Target, mouse interferon lambda-3: DPVPRATRLPVEAKDCHIAQFKSLSPKELQAFKKAKGAIEKRLLEKDMRCSSHLISRAWDLKQLQVQERPKALQAEVALTLKVWENINDSALTTILGQPLHTLSHIHSQLQTCTQLQATAEPKPPSRRLSRWLHRLQEAQSKETPGCLEDSVTSNLFQLLLRDLKCVASGDQCV

Starting minibinder: MRKFDAEEAEREMVEFGRILATPEEVEGMVEMFREFYQSRPDFDEAAFQAAHDAAVAAYLRSRQ

The two are predicted to dock like this:
Amino acid sequence: DPVPRATRLPVEAKDCHIAQFKSLSPKELQAFKKAKGAIEKRLLEKDMRCSSHLISRAWDLKQLQVQERPKALQAEVALTLKVWENINDSALTTILGQPLHTLSHIHSQLQTCTQLQATAEPKPPSRRLSRWLHRLQEAQSKETPGCLEDSVTSNLFQLLLRDLKCVASGDQCV
Amino acid sequence: MRKFDAEEAEREMVEFGRILATPEEVEGMVEMFREFYQSRPDFDEAAFQAAHDAAVAAYLRSRQ
């Protein structure tokens, strides 16, 4: 925390509260588990055969500068939200309620954190971040809705258990 | 906030672990549950560790 602590940026204030997501409750995690299982059963019943590699990453968010990690996660969460919100299946409405609420809250905080960092220290994105954002955009444009559902759902627990925790931990994720 | 309950913690981690695909996901799950339960009254590290060990064992059995 050497340089930012001594010359703290004024906009990194308490409005960015992503640290609260270091530990989702077991009830929240179970809601995500139920959502994942229900979606996967639905896709299996439809004989959906897709690759889930579209949003896999060989590298960890730790390899980004701390300031870039919220944007990387924001894009991941935004895609998951968009895809899950577009599932047109009344059988899933109740199961997805709590997970969508939690994801929306996480996304809102990430938007705030990302905007504060961009305003305080504008920089072009690193090559690694740019490639990640491009891959996510590419998945949206190239995949059918069902395969996009499969891809984001398969990635869910890496997002929740590794990526979110890293971003929520800030400088301590090394 | 409810008191720490080691039987609840074990049950939740065992049940959750059944859907995880990699040891890295299991490690992340355990750490998130630890951080959650550490904030509860009467948190007992030894009892949590026992629950953790049971969940890892259940995960390994499910992979066979």

All structures and effects on binding here are a model's predictions, plausible guesses rather than measurements.

## Design 1

As far as binding goes, Phe16→Ile, Glu35→Arg and Phe36→Arg together were predicted to be detrimental. The starting binder stayed as the parent, meaning the best design so far. Its Phe16, in helix 1, lay against target Leu29, Lys33 and Phe157. In helix 2, Glu35 formed a salt bridge with target Lys165, and Phe36 covered target Ser25 and Pro26. The variant had no reliable placement, though arginine facing lysine plausibly turned attraction into repulsion.

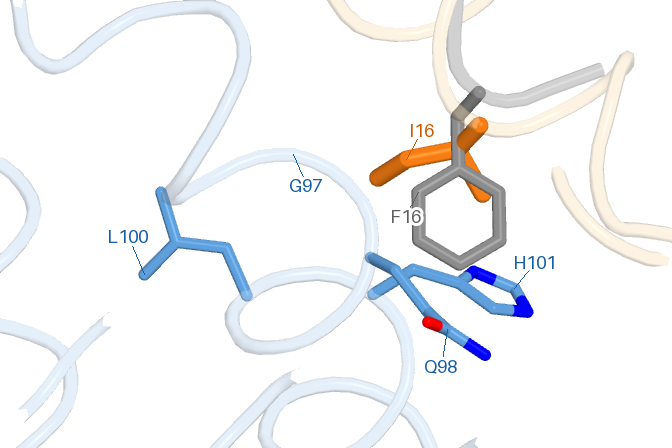
Phe16→Ile with the parent overlaid on the new pose, old side chain gray, new one orange, and target Gly97, Gln98, Leu100 and His101 blue. These views use one predicted model apiece and draw its polar contacts as dashes; some don't hold up in repeat predictions, and the text doesn't count them.

## Design 2

I'd call Glu12→His, Leu20→Val and Met32→Val a predicted loser against the parent. Glu12 had only grazed the target, but Leu20, in a loop, touched target Phe157, and Met32, in helix 2, reached target Ser23, Leu24, Leu29 and Leu161. The shorter valines may have fallen short of these surfaces, but the new pose was too uncertain to tell.

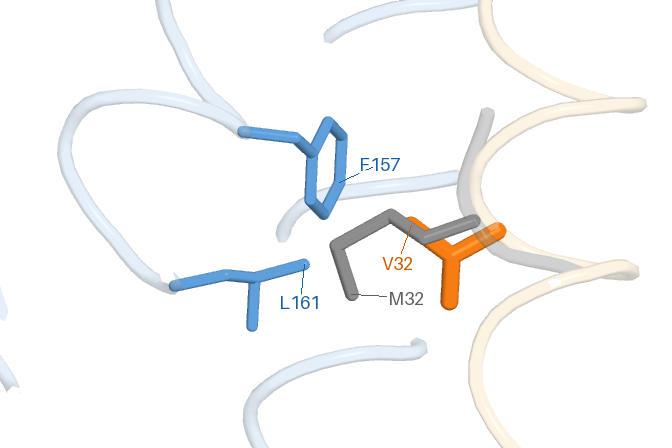
Met32→Val near target Phe157 and Leu161, with the parent overlaid on the new pose.

## Design 3

Glu12→Ser, Glu15→Asp and Phe36→His versus the parent: predicted better, and carried forward. Ser12 remained marginal, Asp15 kept helix 1's salt bridge to target Lys33 with a shorter side chain, and His36 held target Pro26 while letting go of target Ser25. Binder Glu31 also gained contact with target Lys165. These modest shifts don't reveal which edit helped.

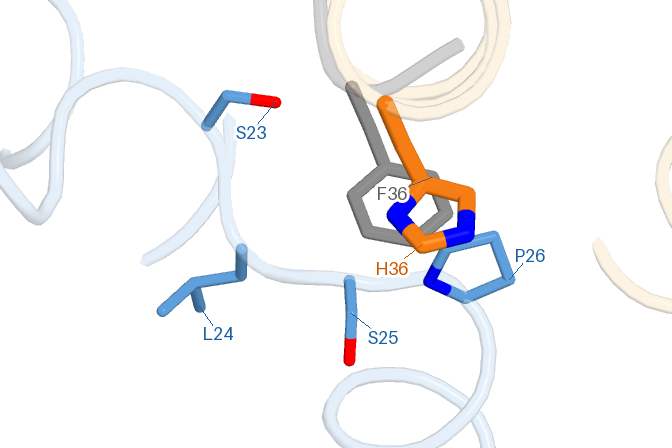
Phe36→His beside target Ser23, Leu24, Ser25 and Pro26.

## Design 4

For predicted binding, Asp15→Arg with Glu25→Ser was strongly detrimental. Asp15 had paired with target Lys33, while Glu25, in helix 2, rested on target Phe157 and Gln158 and hydrogen-bonded to the latter's backbone. No dependable pose emerged. Reversing the charge beside a lysine is a reasonable suspect, though shortening residue 25 may also have mattered.

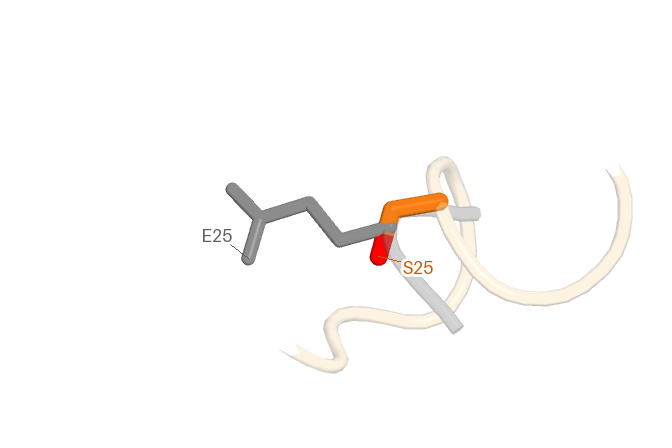
Glu25→Ser with the parent overlaid on the new pose and no target residue close enough to draw.

## Design 5

I'd call Phe16→Leu with Met32→Ser a big predicted winner, and it became the parent. Leu16 kept target Leu29, Lys33 and Phe157, dropping only target Gln30. Ser32 touched just target Ser23, giving up methionine's wider packing and a backbone hydrogen bond, and binder Met29 eased off target Leu161. Meanwhile, Asp15 settled against target Lys33 and Glu35 gained a hydrogen bond to target Ser23. Perhaps the smaller side chains let the helices seat more comfortably; the contacts alone don't explain so large a gain.

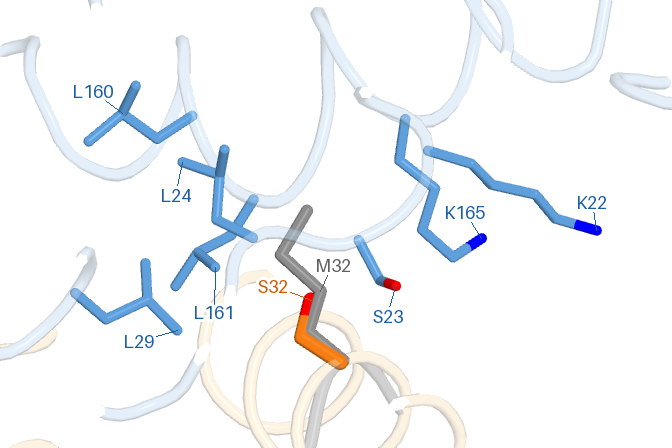
Met32→Ser among target Ser23, Leu24, Leu29 and Leu161.

## Design 6

Compared with the parent, Asp15→Thr, Ser32→Leu and Phe33→Leu were predicted to be far worse. The binder could not be placed with confidence. Threonine removed the charge that paired with target Lys33, Leu32 added bulk beside target Ser23, and Leu33 lacked the ring that had covered target Pro26 and Leu29. Any of these could have contributed.

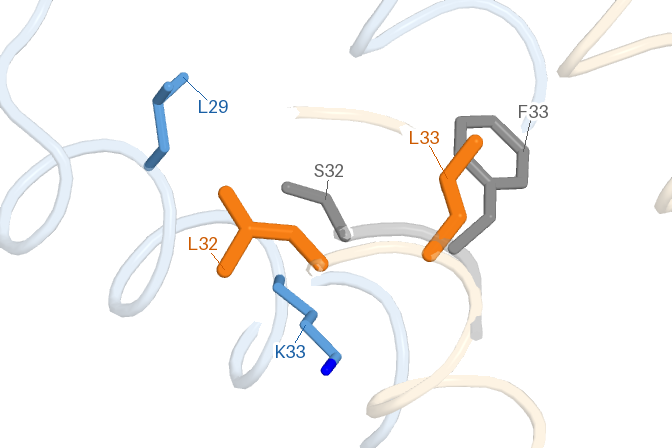
Ser32→Leu and Phe33→Leu near target Leu29 and Lys33, with the parent overlaid on the new pose.

## Design 7

As far as modelled binding goes, Ile19→Leu with Ser32→Phe was very detrimental. Ile19, in helix 1, had fitted against target Lys33, Lys36 and Phe157, and Ser32 against target Ser23. Leucine branches differently from isoleucine, and phenylalanine is much larger than serine, so I suspect poor fit, though there was no trustworthy pose to check.

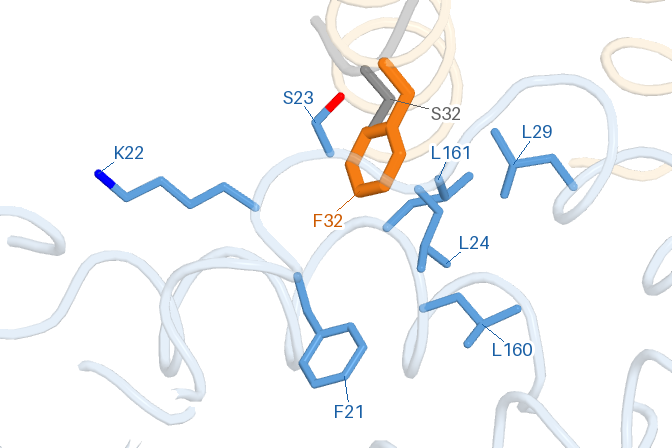
Ser32→Phe among target Phe21, Ser23, Leu24 and Leu161.

## Design 8

I'd call Asp15→Tyr with Tyr37→Ile a heavy loser for predicted binding. The edits removed the acid facing target Lys33 and a helix 2 ring lying on target Pro26. Aromatic rings often stack well on proline, so both losses could have mattered. The new placement was uncertain.

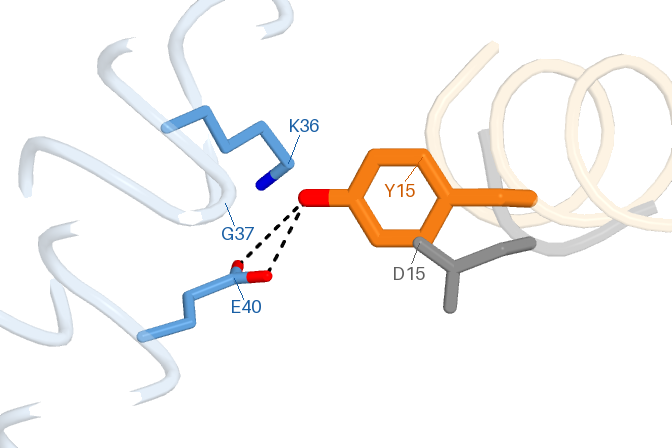
Asp15→Tyr near target Lys36, Gly37 and Glu40, with the parent overlaid on the new pose.

## Design 9

Ile19→Leu, Gly28→Ala and Ser32→Leu versus the parent: computed as far worse. Gly28, in helix 2, had only brushed target Leu161, and alanine normally suits a helix. With no convincing pose to inspect, my guess falls on the altered shape at 19 or the extra bulk beside target Ser23.

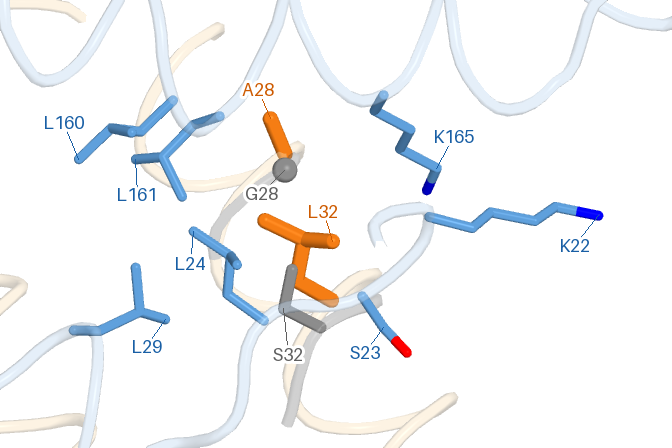
Ser32→Leu and Gly28→Ala near target Ser23, Leu24, Leu161 and Lys165.

## Design 10

For expected binding, Asp15→Glu with Ile19→Leu was strongly detrimental. Glu15 preserved the salt bridge to target Lys33, but Leu19 lost target Lys36 and Phe157. Binder Leu16 slipped off target Lys33, Glu35 lost its hydrogen bond to target Ser23, and Arg2 approached the like-charged target Lys27. A new salt bridge from Glu24 to target Lys62 apparently did not compensate. Even conservative edits can rearrange a modelled interface.

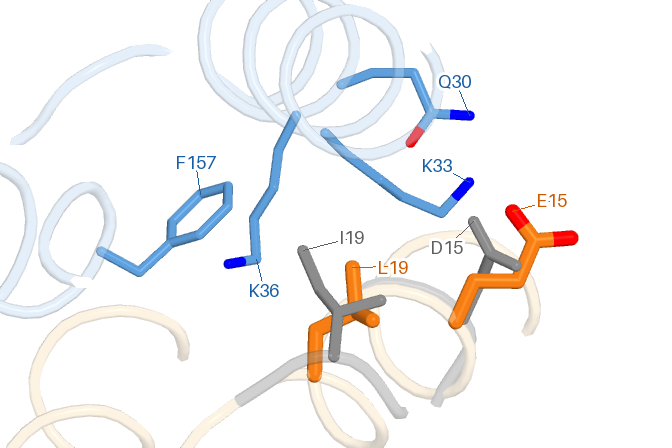
Asp15→Glu and Ile19→Leu facing target Gln30, Lys33, Lys36 and Phe157.

## Design 11

I'd call Gly28→Gln with Met29→Leu neutral for predicted binding, so the parent stayed. Both helix 2 positions went from skimming target Leu161 to resting against it, and Gln28 also reached target Arg162. Glu35 gained a salt bridge to target Lys165, but Glu24 left target Arg162 and Glu25 left target Phe157. Gains and losses may simply have cancelled.

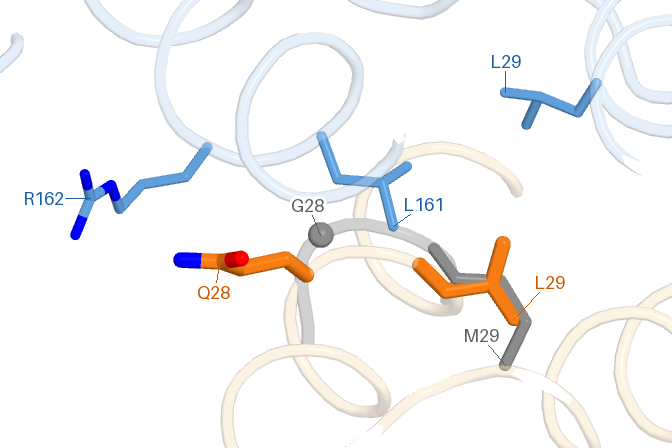
Gly28→Gln and Met29→Leu beside target Leu29, Leu161 and Arg162.

## Design 12

Against the parent, Asp15→Thr with Tyr37→Arg came out far worse in the prediction. Again, the acid at target Lys33 and a ring at target Pro26 disappeared together, and no clear binding mode remained. Their separate costs are unknown.

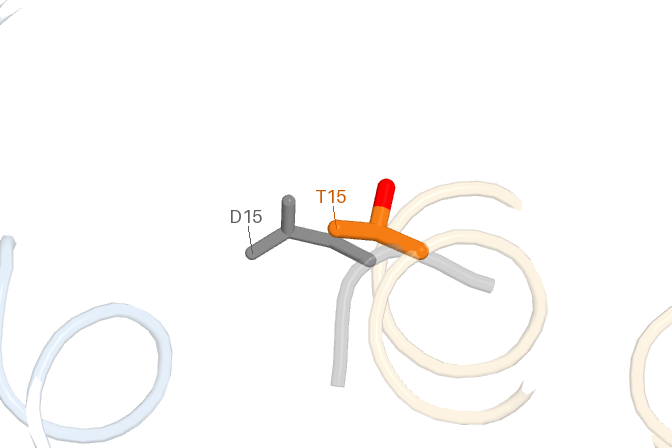
Asp15→Thr with the parent overlaid on the new pose and no target residue within drawing distance.

## Design 13

As far as binding goes, Leu16→Phe, Gly28→Ala and His36→Phe were predicted to be highly detrimental. Leu16 had sat against target Leu29, Lys33 and Phe157, and His36 against target Pro26; their replacements could not be reliably located. Both phenylalanines had made contacts in the starting binder, so their fit may depend on the surrounding residues, including the new Ala28.

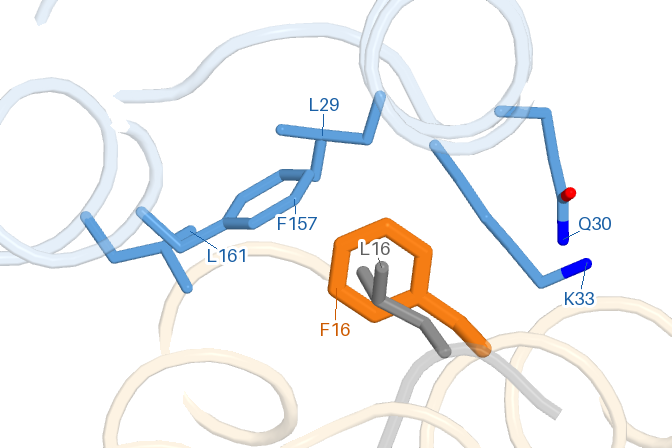
Leu16→Phe among target Leu29, Gln30, Lys33 and Phe157.

## Design 14

I'd call Glu25→Ile with Ser32→Leu a predicted loser by a wide margin. Isoleucine's side chain cannot replace Glu25's hydrogen bond to the target Gln158 backbone, and leucine again put a branched hydrocarbon next to target Ser23. The pose was unresolved, leaving both explanations tentative.

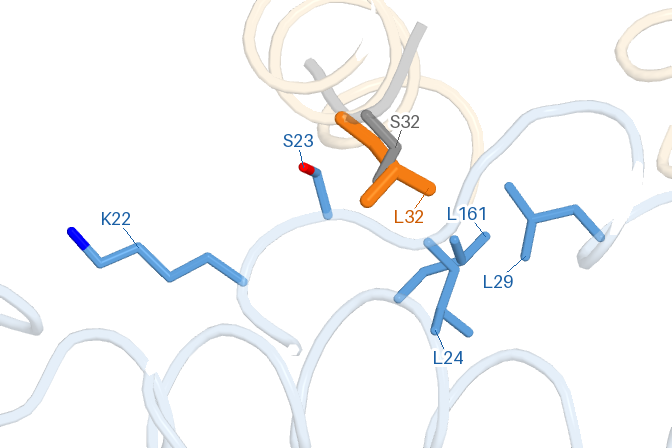
Ser32→Leu beside target Ser23, Leu24, Leu29 and Leu161.

## Design 15

Gly17→Ala, Ile19→Leu and Gly28→Glu versus the parent: predicted far worse. Position 17, in helix 1, made no steady contact either way, and Glu28 gained packing on target Leu161 and a salt bridge to target Lys165. However, Leu19 again lost target Phe157, while target Lys33 lost both its salt bridge with binder Asp15 and its contact with binder Leu16. I infer that disturbing helix 1 outweighed the new charge pair.

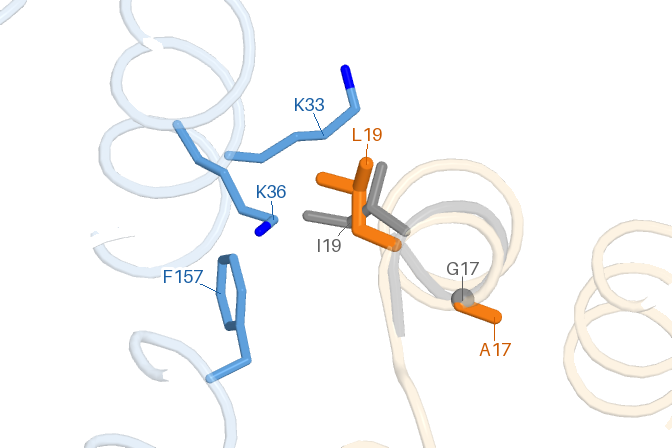
Ile19→Leu and Gly17→Ala with target Lys33, Lys36 and Phe157.

## Design 16

For computed binding, Leu16→Val with His36→Arg was severely detrimental. Valine is shorter and less helix-friendly than leucine and may not have spanned target Leu29, Lys33 and Phe157. Arginine replaced a ring on target Pro26 with a flexible cation near a lysine-rich surface. No credible pose was available to test either idea.

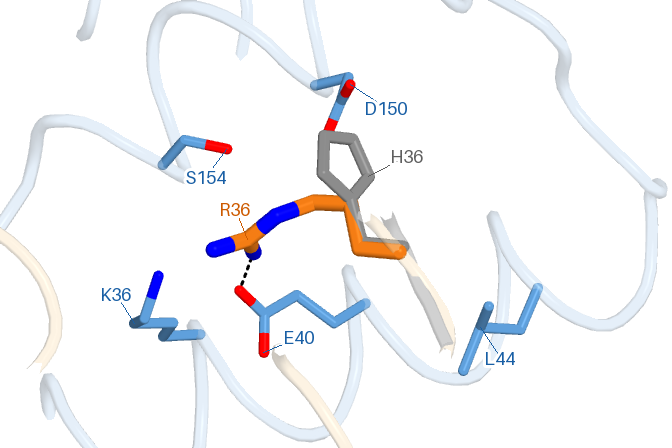
His36→Arg near target Lys36, Glu40 and Asp150, with the parent overlaid on the new pose.

## Design 17

I'd call Glu25→Leu, Ser32→Asn and Glu35→Asp a big winner for predicted binding, and all three were kept. Leu25 stayed on target Gln158 but lost the hydrogen bond and the contact with target Phe157. Asn32 touched target Ser23 and Leu161 and hydrogen-bonded to the target Leu24 backbone, a job that suits a short amide. Asp35 traded contact with target Ser23 for a salt bridge to target Lys165. Binder Glu24 also left the like-charged target Asp60, although packing from Glu24 and Glu31 was lost. The new polar pairings plausibly helped, but no edit was tested alone.

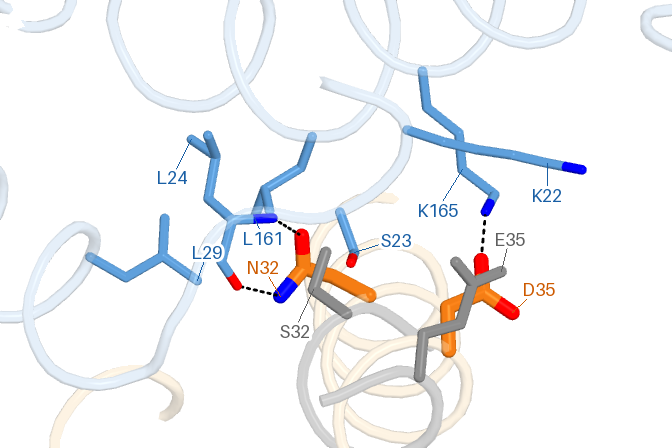
Ser32→Asn and Glu35→Asp with target Ser23, Leu24, Leu161 and Lys165.

## What this target wants

Design 17 was the best overall, predicted to bind far better than the start and with a confidently modelled interface. It combined the edits from designs 3, 5 and 17.

Final sequence: MRKFDAEEAERSMVDLGRILATPELVEGMVENFRDHYQSRPDFDEAAFQAAHDAAVAAYLRSRQ

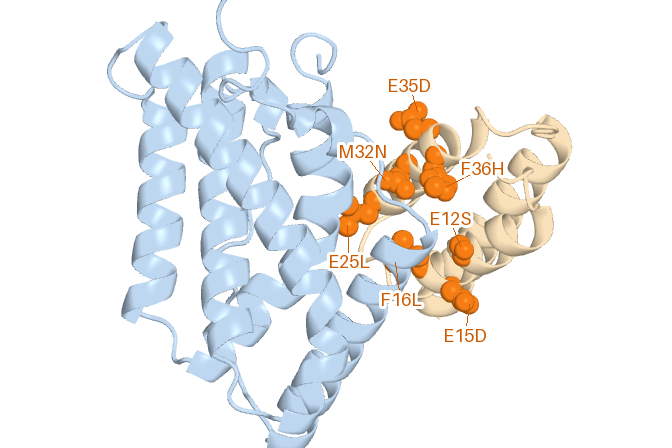
The final complex, with the target pale blue, the binder pale orange and side chains that differ from the start as orange spheres.

On helix 1 and the following loop, the predictions favored aliphatic packing around target Phe157 from Leu16, Ile19 and Leu20. They also favored Asp15 beside target Lys33, although the final model showed packing there without the earlier salt bridge.

On helix 2, they favored a small polar residue at 32, with asparagine reaching the target backbone, and an acid at 35 for target Lys165. Rings at 33 and 36 covered target Pro26, and Tyr37 was retained throughout. Leucine served at 25, against target Gln158.

The predictions argued against removing the acid at 15, putting leucine at 19, placing valine, leucine or phenylalanine at 32, and adding arginine at 15 or 35–37. Each of these came with other edits, so treat them as patterns rather than isolated effects.